Student: The target is a lactococcin 972 family bacteriocin from Vagococcus salmoninarum, possibly only one domain of it.
Target sequence: MIIATLLLTTASTALATASLNDRHSGSEVVSETTRYEDGPMAGGWWTRGKSGSNLISEYKHYTKEGRGSCRNGNATFSDGGWKPAETWSKSKVGYTLLGGNKVYYDYK
Starting design, a 79-residue minibinder: DKELMMLLLNILLVLSVTIRNIDAQLEKLREEEESDPDNKEIRISIKILEFIREIFRIIYDYIKGLFRKVEEEEAKESN

The two are predicted to dock like this:
């Protein structure tokens, strides 16, 4: 059981890594159970989720222009704007308890 | 050195996906344990996988620290 699990994990990791690095844009739904996360994403660093009473999306691409943005359940949109490589694009709006909170990154 | 920074970033991505996949398997095993609580093979598998996960987390944190130092040095050189 454990050996088969490790083999499947290794193969899945290779496929997931390649897919994540090729995406020029991405989105995630943020909920009360979804954690604040930060980490590598598509050649950049993406920090996103619920922070206190706010919804945030902050994205920095290391070689290309990057953009972080977010939209809450009241359709209030925050656009961090396109930023040069190695520059944070930051967005923030109030978190909507009833849902509808989404975070985005883009690079070009 | 930008090449080193990007190499470390890719290593962090691989480690993060590996940890995520281990967590998914742990969730599945814990569901199986609830259905068969006297099965010692399931419990042993969970403990081994938890140990392996912790090793990967330690490595991830170490590499993240190195990445942050290289990132800071790259920012200074770009100024």
């Amino acid at each position: 059981m454990i050996i088969a699990t490790l083999l499947l994990t290794t193969a899945s990791t290779a496929l997931a890594t390649a897919s994540l690095n090729d995406r020029h844009s991405g989105s995630e739904v943020v909920s009360e159970t979804t954690r604040y996360e930060d980490g590598p994403m598509a050649g950049g660093w993406w920090t996103r989720g619920k922070s206190g009473s706010n919804l945030i999306s902050e994205y920095k691409h290391y070689t290309k222009e990057g953009r972080g943005s977010c939209r809450n359940g009241n359709a209030t949109f925050s656009d961090g704007g396109w930023k040069p490589a190695e520059t944070w694009s930051k967005s923030k709006v109030g978190y909507t308890l009833l849902g509808g909170n989404k975070v985005y990154y883009d690079y070009k | 050195d930008k090449e080193l920074m990007m190499l470390l970033l890719n290593i962090l991505l691989v480690l993060s996906v590996t940890i995520r996949n281990i967590d998914a398997q742990l969730e599945k095993l814990r569901e199986e344990e609830e259905s068969d609580p006297d099965n010692k093979e399931i419990r042993i598998s969970i403990k081994i996988l938890e140990f392996i996960r912790e090793i990967f987390r330690i490595i991830y944190d170490y590499i993240k620290g190195l990445f942050r130092k290289v990132e800071e040095e790259e920012a200074k050189e770009s100024n």
Presumably, every structure and every effect on binding discussed here is a reasonable guess from a structure prediction model, not a measured result. After V14I and R20I, how well does this binder bind?

Tutor: Probably far less well than before. Both residues are on the binder's first helix and touch the target only lightly, V14 near the target's T13 and T17, R20 near its L20. With both mutations in, the model no longer settles on a clear placement for the binder. R20I removes a positive charge, but these light contacts don't explain so large a predicted drop. The starting design remains the working design.

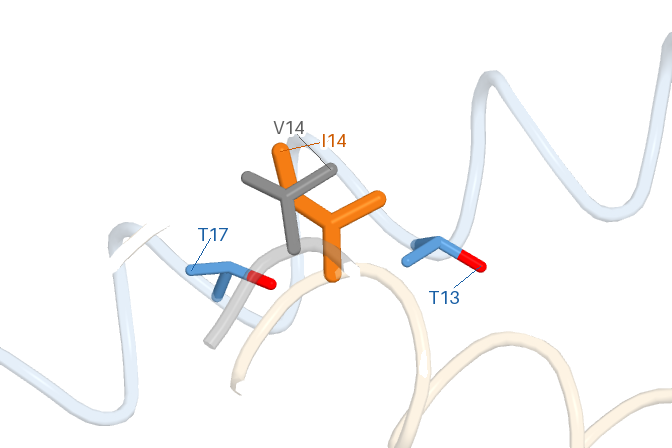
Binder mutation V14I beside the target's T13 and T17, with the old side chain in gray, the new one in orange and the target's residues in blue. The close-ups each come from a single predicted structure, whose polar contacts are dashed; the text goes by what most predictions agree on, which may be fewer bonds.

Student: What does the set L13S, I22L, R68F and S78N do to affinity for the target?

Tutor: It is predicted to raise it. On helix 1, L13 rests on the target's T17 and P40, and S13 keeps only P40. Nearby, I22 has no steady contact, while L22 reaches the target's T10. On helix 2, F68 lies against the target's W45, as R68 did, and residue 78 stays at the edge near E86 either way. The binder also shifts, bringing its V17 onto A14 and T17 and its I48 onto I3. An aromatic ring may suit W45 better than a charged arginine, though four mutations came together and none can take the credit alone. All four carry forward into the working design.

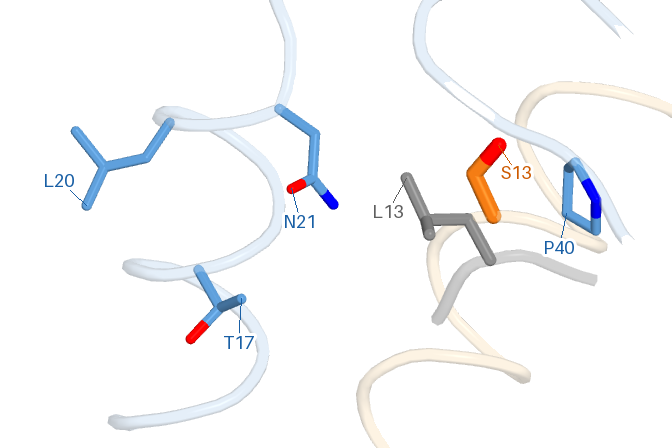
Binder mutation L13S, shown with the target's T17, L20, N21 and P40.

Student: What happens to binding if we go with L9I and N21D?

Tutor: It is predicted to get weaker. In the working design, L9 on helix 1 sits among the target's P40, G43, W45 and Y62. I9 still meets W45 and Y62 but trades P40 and G43 for G44. One helical stretch along, N21 rests on the target's T13, and D21 only grazes it. Contacts from the binder's K2 and M6 to Y62, and from I48 to I3, go too. Isoleucine is as greasy as leucine but branches differently, so it may fill this spot less well. The mutations aren't separated, and the working design stays as it was.

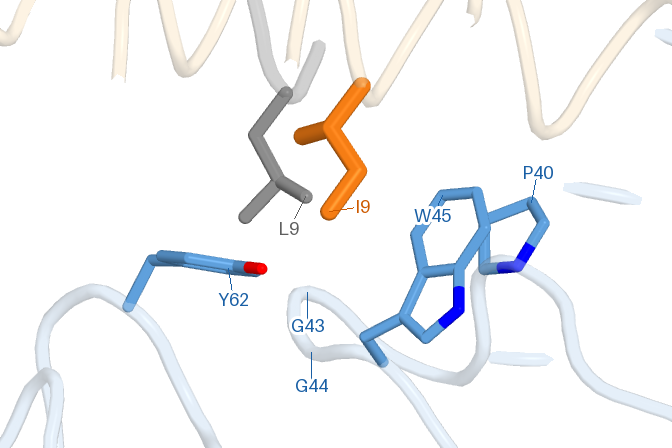
Binder mutation L9I, shown with the target's P40, G43, G44, W45 and Y62.

Student: Tell me what L9A with E74D does to affinity for the target.

Tutor: It lowers it a great deal, by prediction, and no dependable placement of the binder comes out. L9 is the helix 1 leucine against P40, G43, W45 and Y62, whereas E74, on helix 2, has no steady contact with the target and keeps its negative charge as aspartate. The likelier cause is therefore alanine's small side chain, which leaves little greasy surface for W45 and Y62. That remains an inference, since the two were changed together. The working design is unchanged.

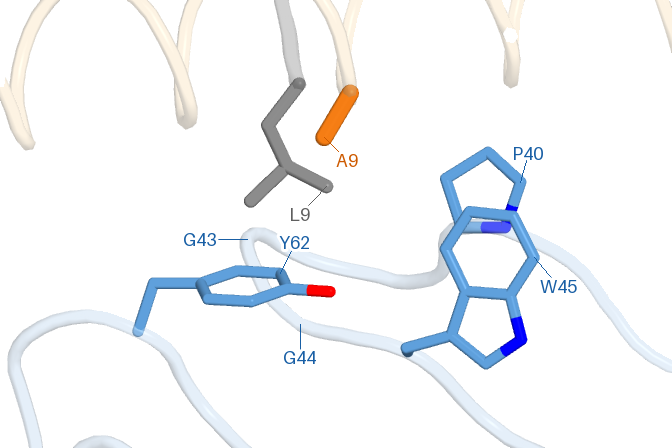
Binder mutation L9A, shown with the target's P40, G43, G44, W45 and Y62.

Student: If we make K2L and L12Y, do we lose affinity?

Tutor: Yes, predicted affinity falls sharply, and the model can't place the variant with confidence. Both residues are on helix 1. K2 pairs its charge with the target's E86 and hydrogen-bonds to the backbone of Y62, which leucine can't do. L12 lies on the target's W45, and tyrosine there is bulkier and more polar, so it may not fit. Nothing here shows which mutation matters more. We keep the working design.

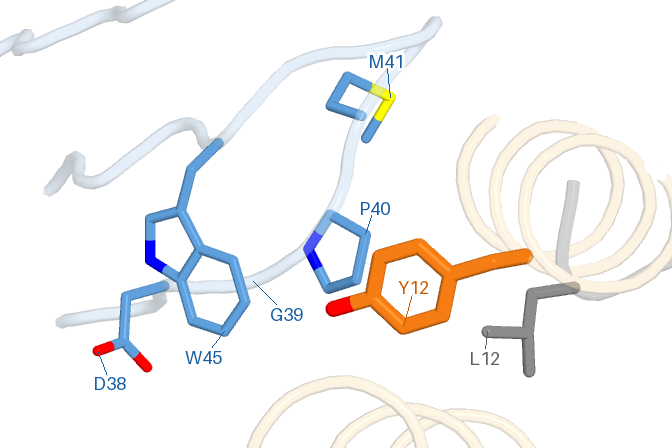
Binder mutation L12Y, shown with the target's D38, G39, P40, M41 and W45.

Student: Does combining S13I, L22V, I48Q and Y60W strengthen the binding of the binder to the target?

Tutor: No, binding is predicted to be far weaker, with no trustworthy arrangement of the two chains. On helix 1, S13 rests on the target's P40 and L22 on its T10. On helix 2, I48 meets the target's I3, and Y60 lightly brushes D38, G39, P40 and W45. I48Q puts a polar side chain where a greasy one met an isoleucine, which may hurt, but four changes at once leave the cause open. The working design stands.

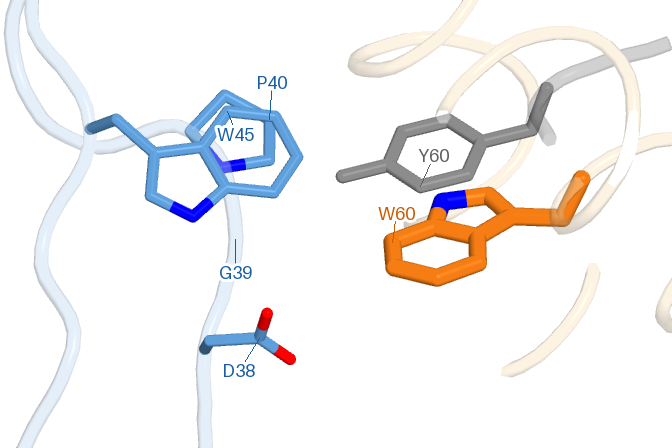
Binder mutation Y60W, shown with the target's D38, G39, P40 and W45.

Student: After M6Y, L9H, V17D and N21Y, all on helix 1, how well does this binder bind?

Tutor: Probably far less well than before, since the model finds no convincing way to dock it. M6 lies on the target's Y62 and T63, L9 on P40, G43, W45 and Y62, V17 on A14 and T17, and N21 on T13. Two of these greasy residues become polar or charged: L9H, and V17D, which sets a negative charge against the target's A14 and T17. Burying such groups without a partner is usually costly, so they are plausible culprits, though unproven ones. The working design doesn't change.

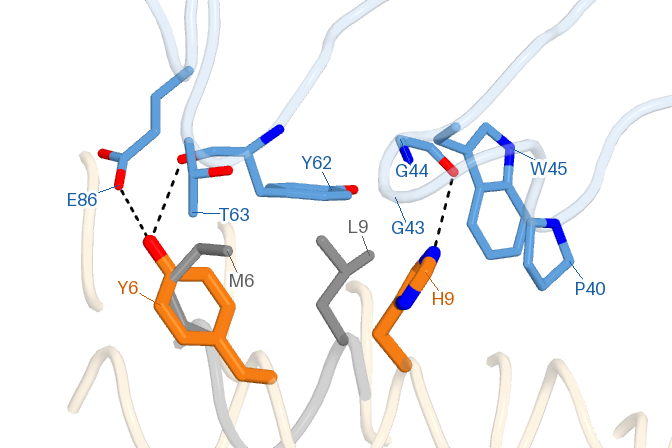
Binder mutations L9H and M6Y, shown with the target's P40, G43, G44, W45, Y62, T63 and E86.

Student: What do S16G, L29F, E41P and E71Y together do to affinity for the target?

Tutor: They are predicted to reduce it greatly, although this time the contacts can be followed. On helix 1, G16 loses S16's contact with the target's P40, and F29 loses a light touch on L6. On helix 2, P41 no longer grazes I2. Y71 still lies on the target's Y62 but gives up E71's salt bridge with K60 and hydrogen bond to Y62. The binder shifts, and its K64 loses its salt bridge with D38. New contacts from V17 and N21 to T13, and from S45 to I2, evidently don't make up for this. Losing two charge pairs is a reasonable explanation, but not an isolated one. The working design stays.

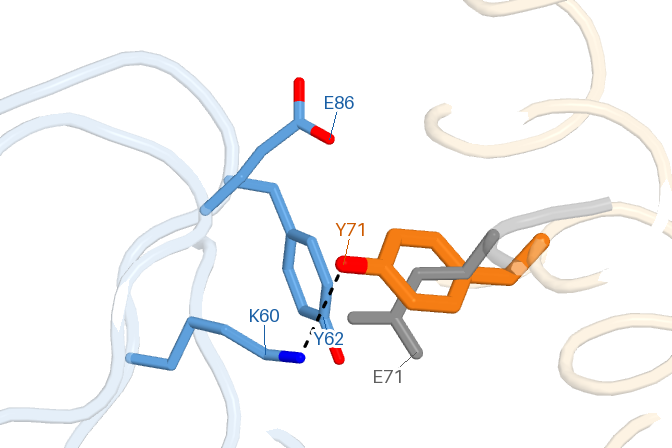
Binder mutation E71Y, shown with the target's K60, Y62 and E86.

Student: What happens to binding if we go with L29W and E41F?

Tutor: Nothing much; it is predicted to stay roughly the same. L29 on helix 1 and E41 on helix 2 only skim the target's L6 and I2. W29 now rests on I2 and F41 on M1, so both gain greasy contact. But the binder shifts: V17 swaps A14 and T17 for T13, and I48 lets go of I3, while N21 picks up T9 and Q25 picks up T5. Gains and losses may simply cancel. With no predicted improvement, the working design is kept.

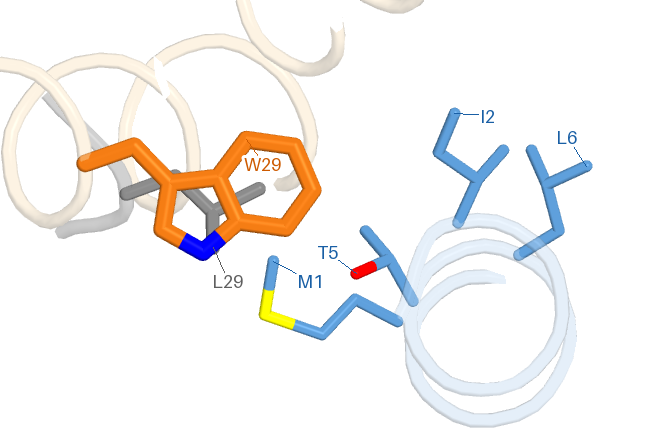
Binder mutation L29W, shown with the target's M1, I2, T5 and L6.

Student: Tell me what V17I plus L22N does to affinity for the target.

Tutor: It leaves it about unchanged, as far as the model can tell. Both residues are on helix 1. I17 keeps V17's contact with the target's T17 but not the one with A14, and N22 loses L22's contact with T10. V17I preserves the greasy character, which may be why this spot tolerates it, and the contact at T10 seems to count for little here. Neither mutation is carried forward.

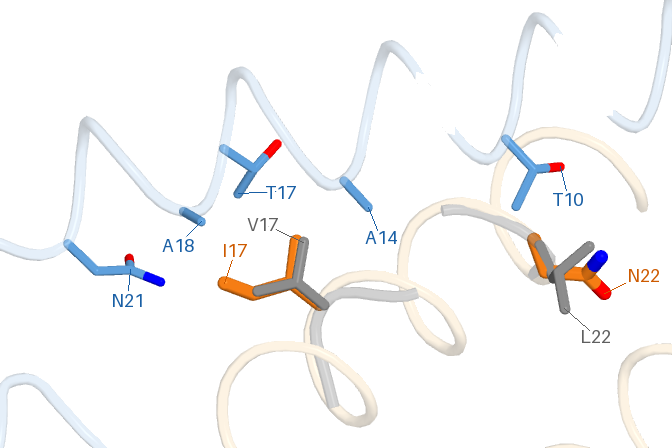
Binder mutations V17I and L22N, shown with the target's T10, A14, T17, A18 and N21.

Student: If we make V17S, L29Y, S45L and K64F, do we lose affinity?

Tutor: Yes, a large loss is predicted, and the variant has no well-defined placement. On helix 1, V17 sits on the target's A14 and T17, and L29 is near L6. On helix 2, S45 is near I2, while K64 forms a salt bridge with D38 and lies along W45. Phenylalanine could still offer W45 a greasy surface, but it has no charge for D38, so K64F is a likely contributor. The other three mutations can't be ruled out. The working design remains.

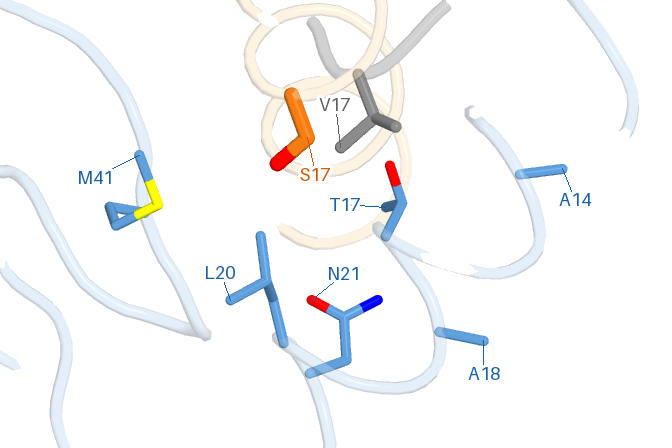
Binder mutation V17S, shown with the target's A14, T17, A18, L20, N21 and M41.

Student: Does S16Y with Q25H strengthen the binding of the binder to the target?

Tutor: Yes, it is predicted to strengthen it. S16, on helix 1, only rests on the target's P40. Y16 keeps that contact, adds G39, and hydrogen-bonds to both E37 and R48. H25, further along the helix, stays a light neighbour of L6 and T9, as Q25 was, but leaves T10. Elsewhere the binder's Y60 gains P40 while its L9 loses it. Tyrosine offers both a ring and a hydroxyl, which seems to suit this partly polar patch, though Q25H came along with it. Both mutations join the working design.

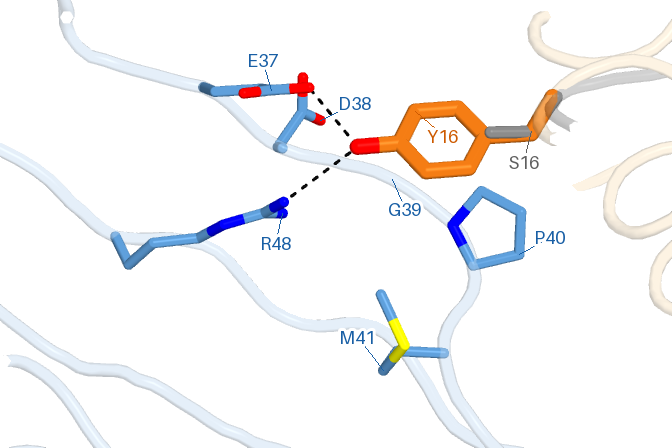
Binder mutation S16Y, shown with the target's E37, D38, G39, P40, M41 and R48.

Student: After L12E, N21S, F67W and F68W, how well does this binder bind?

Tutor: Probably far less well, with no clear placement predicted. L12 on helix 1 and F67 and F68 on helix 2 all gather around the target's W45, with F67 also on Y62, and N21 rests on T13. L12E places a negative charge against W45's greasy ring, a poor match on general grounds. The two larger tryptophans may also crowd the site, but the set doesn't tell these apart. The working design is kept.

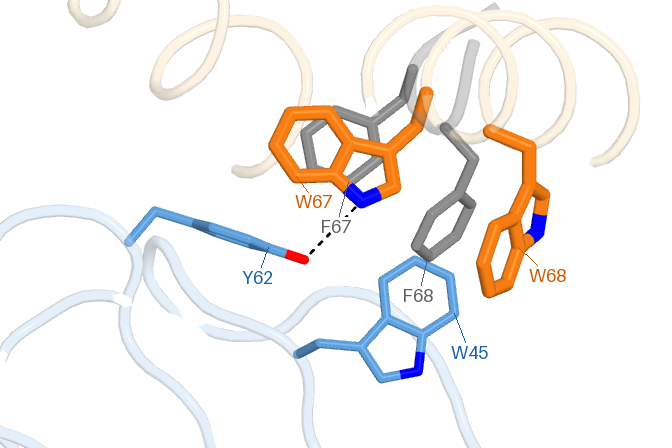
Binder mutations F67W and F68W, shown with the target's W45 and Y62.

Student: What does L12M with Y16H do to affinity for the target?

Tutor: It is predicted to reduce it by a lot. M12 still lies on the target's W45, as L12 did. H16 keeps a hydrogen bond to E37 and contact with P40, but loses the bond to R48 and the contact with G39. The binder's L9 regains P40. Histidine is smaller than tyrosine and lacks its hydroxyl, which may be why R48 is lost, yet the contacts only partly account for so big a drop. The working design doesn't move.

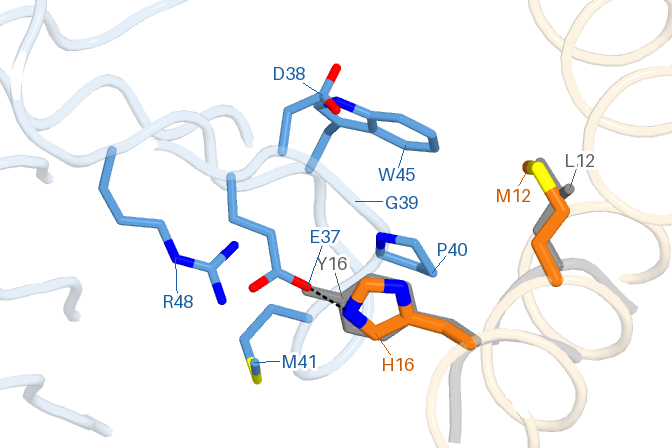
Binder mutations Y16H and L12M, shown with the target's E37, D38, G39, P40, M41, W45 and R48.

Student: What happens to binding if we go with D1S and K2F?

Tutor: It is predicted to improve. D1, in the loop before helix 1, has no steady contact with the target, and neither does S1. K2 gives up its salt bridge with E86 and its hydrogen bond to the backbone of Y62, and F2 rests on the target's T63 instead. Greasy contact from the ring may repay the lost polar ones, although D1S could contribute in some way the contacts don't show. Both mutations enter the working design.

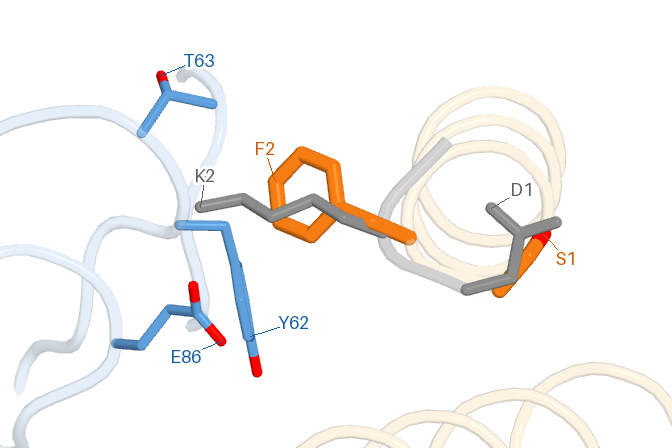
Binder mutations K2F and D1S, shown with the target's Y62, T63 and E86.

Student: Tell me what Y16L and Y60W do to affinity for the target.

Tutor: They lower it greatly, by prediction, and the model loses any firm placement. Y16 on helix 1 hydrogen-bonds to the target's E37 and R48 and lies on G39 and P40, while Y60 on helix 2 lies on P40. Leucine is greasy but can't hydrogen-bond through its side chain, so losing those partners probably hurts. Y60W may add to it. The working design is unchanged.

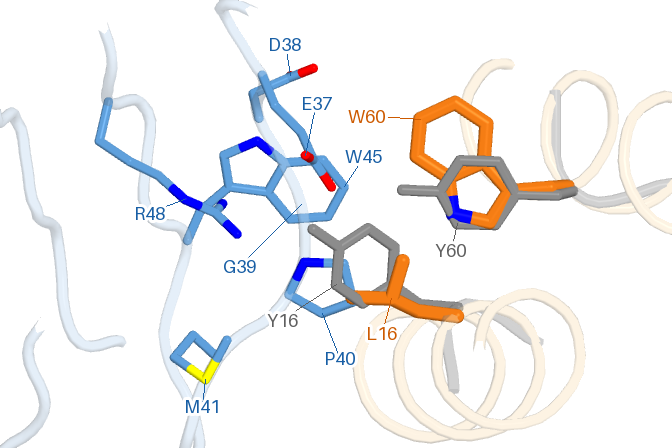
Binder mutations Y16L and Y60W, laid onto the earlier design's pose, with the target's E37, D38, G39, P40, M41, W45 and R48.

Student: Which design is best overall, then?

Tutor: The working design as it now stands, carrying L13S, I22L, R68F, S78N, S16Y, Q25H, D1S and K2F. Its predicted binding is far better than the starting design's, and its modelled interface is confident.
Best design: SFELMMLLLNILSVLYVTIRNLDAHLEKLREEEESDPDNKEIRISIKILEFIREIFRIIYDYIKGLFFKVEEEEAKENN

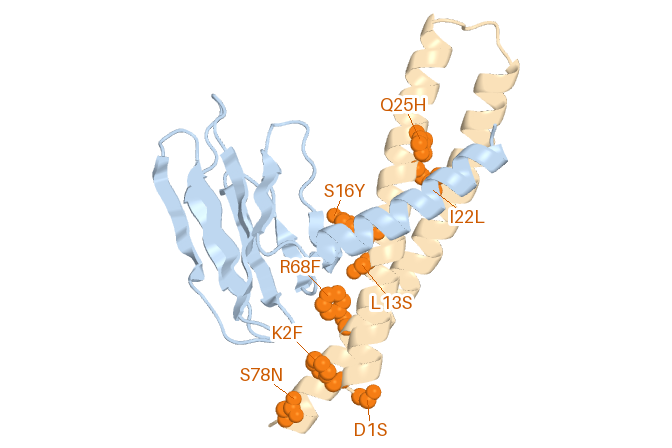
The whole complex, with the target in pale blue, the binder in pale orange, and the side chains that differ from the starting design as orange spheres.

Student: So what does this target want from a binder?

Tutor: The predictions favor a greasy, aromatic centre around the target's W45 and Y62, ringed by well-matched polar contacts. Leucine is favored at binder positions 9 and 12: every replacement tried there came in a variant predicted to be weaker, though always with other changes. Phenylalanine at 67 and 68 suits W45, and the variant with tryptophan at both fared badly.

Around that centre, position 16 favors tyrosine, which reaches E37 and R48 while covering G39 and P40. Glycine, histidine and leucine there all appeared in much weaker predicted variants. It also looks wise to keep K64 for D38 and E71 for K60 and Y62, since variants losing those charge pairs did poorly. Position 2 is more flexible: lysine can pair with E86, but phenylalanine on T63 came with a predicted gain.

Along the target's first helix, around I2, T5, L6, T13 and T17, modest greasy side chains fit. Valine or isoleucine serves at 17, while aspartate and serine appeared only in failing sets. Extra aromatics at 29 and 41 added contacts but no predicted gain.

Avoid unpaired charge or polarity against W45 and the greasy helix, and avoid trimming L9. Treat all this as guidance, because most mutations were tried in groups and their separate effects remain uncertain.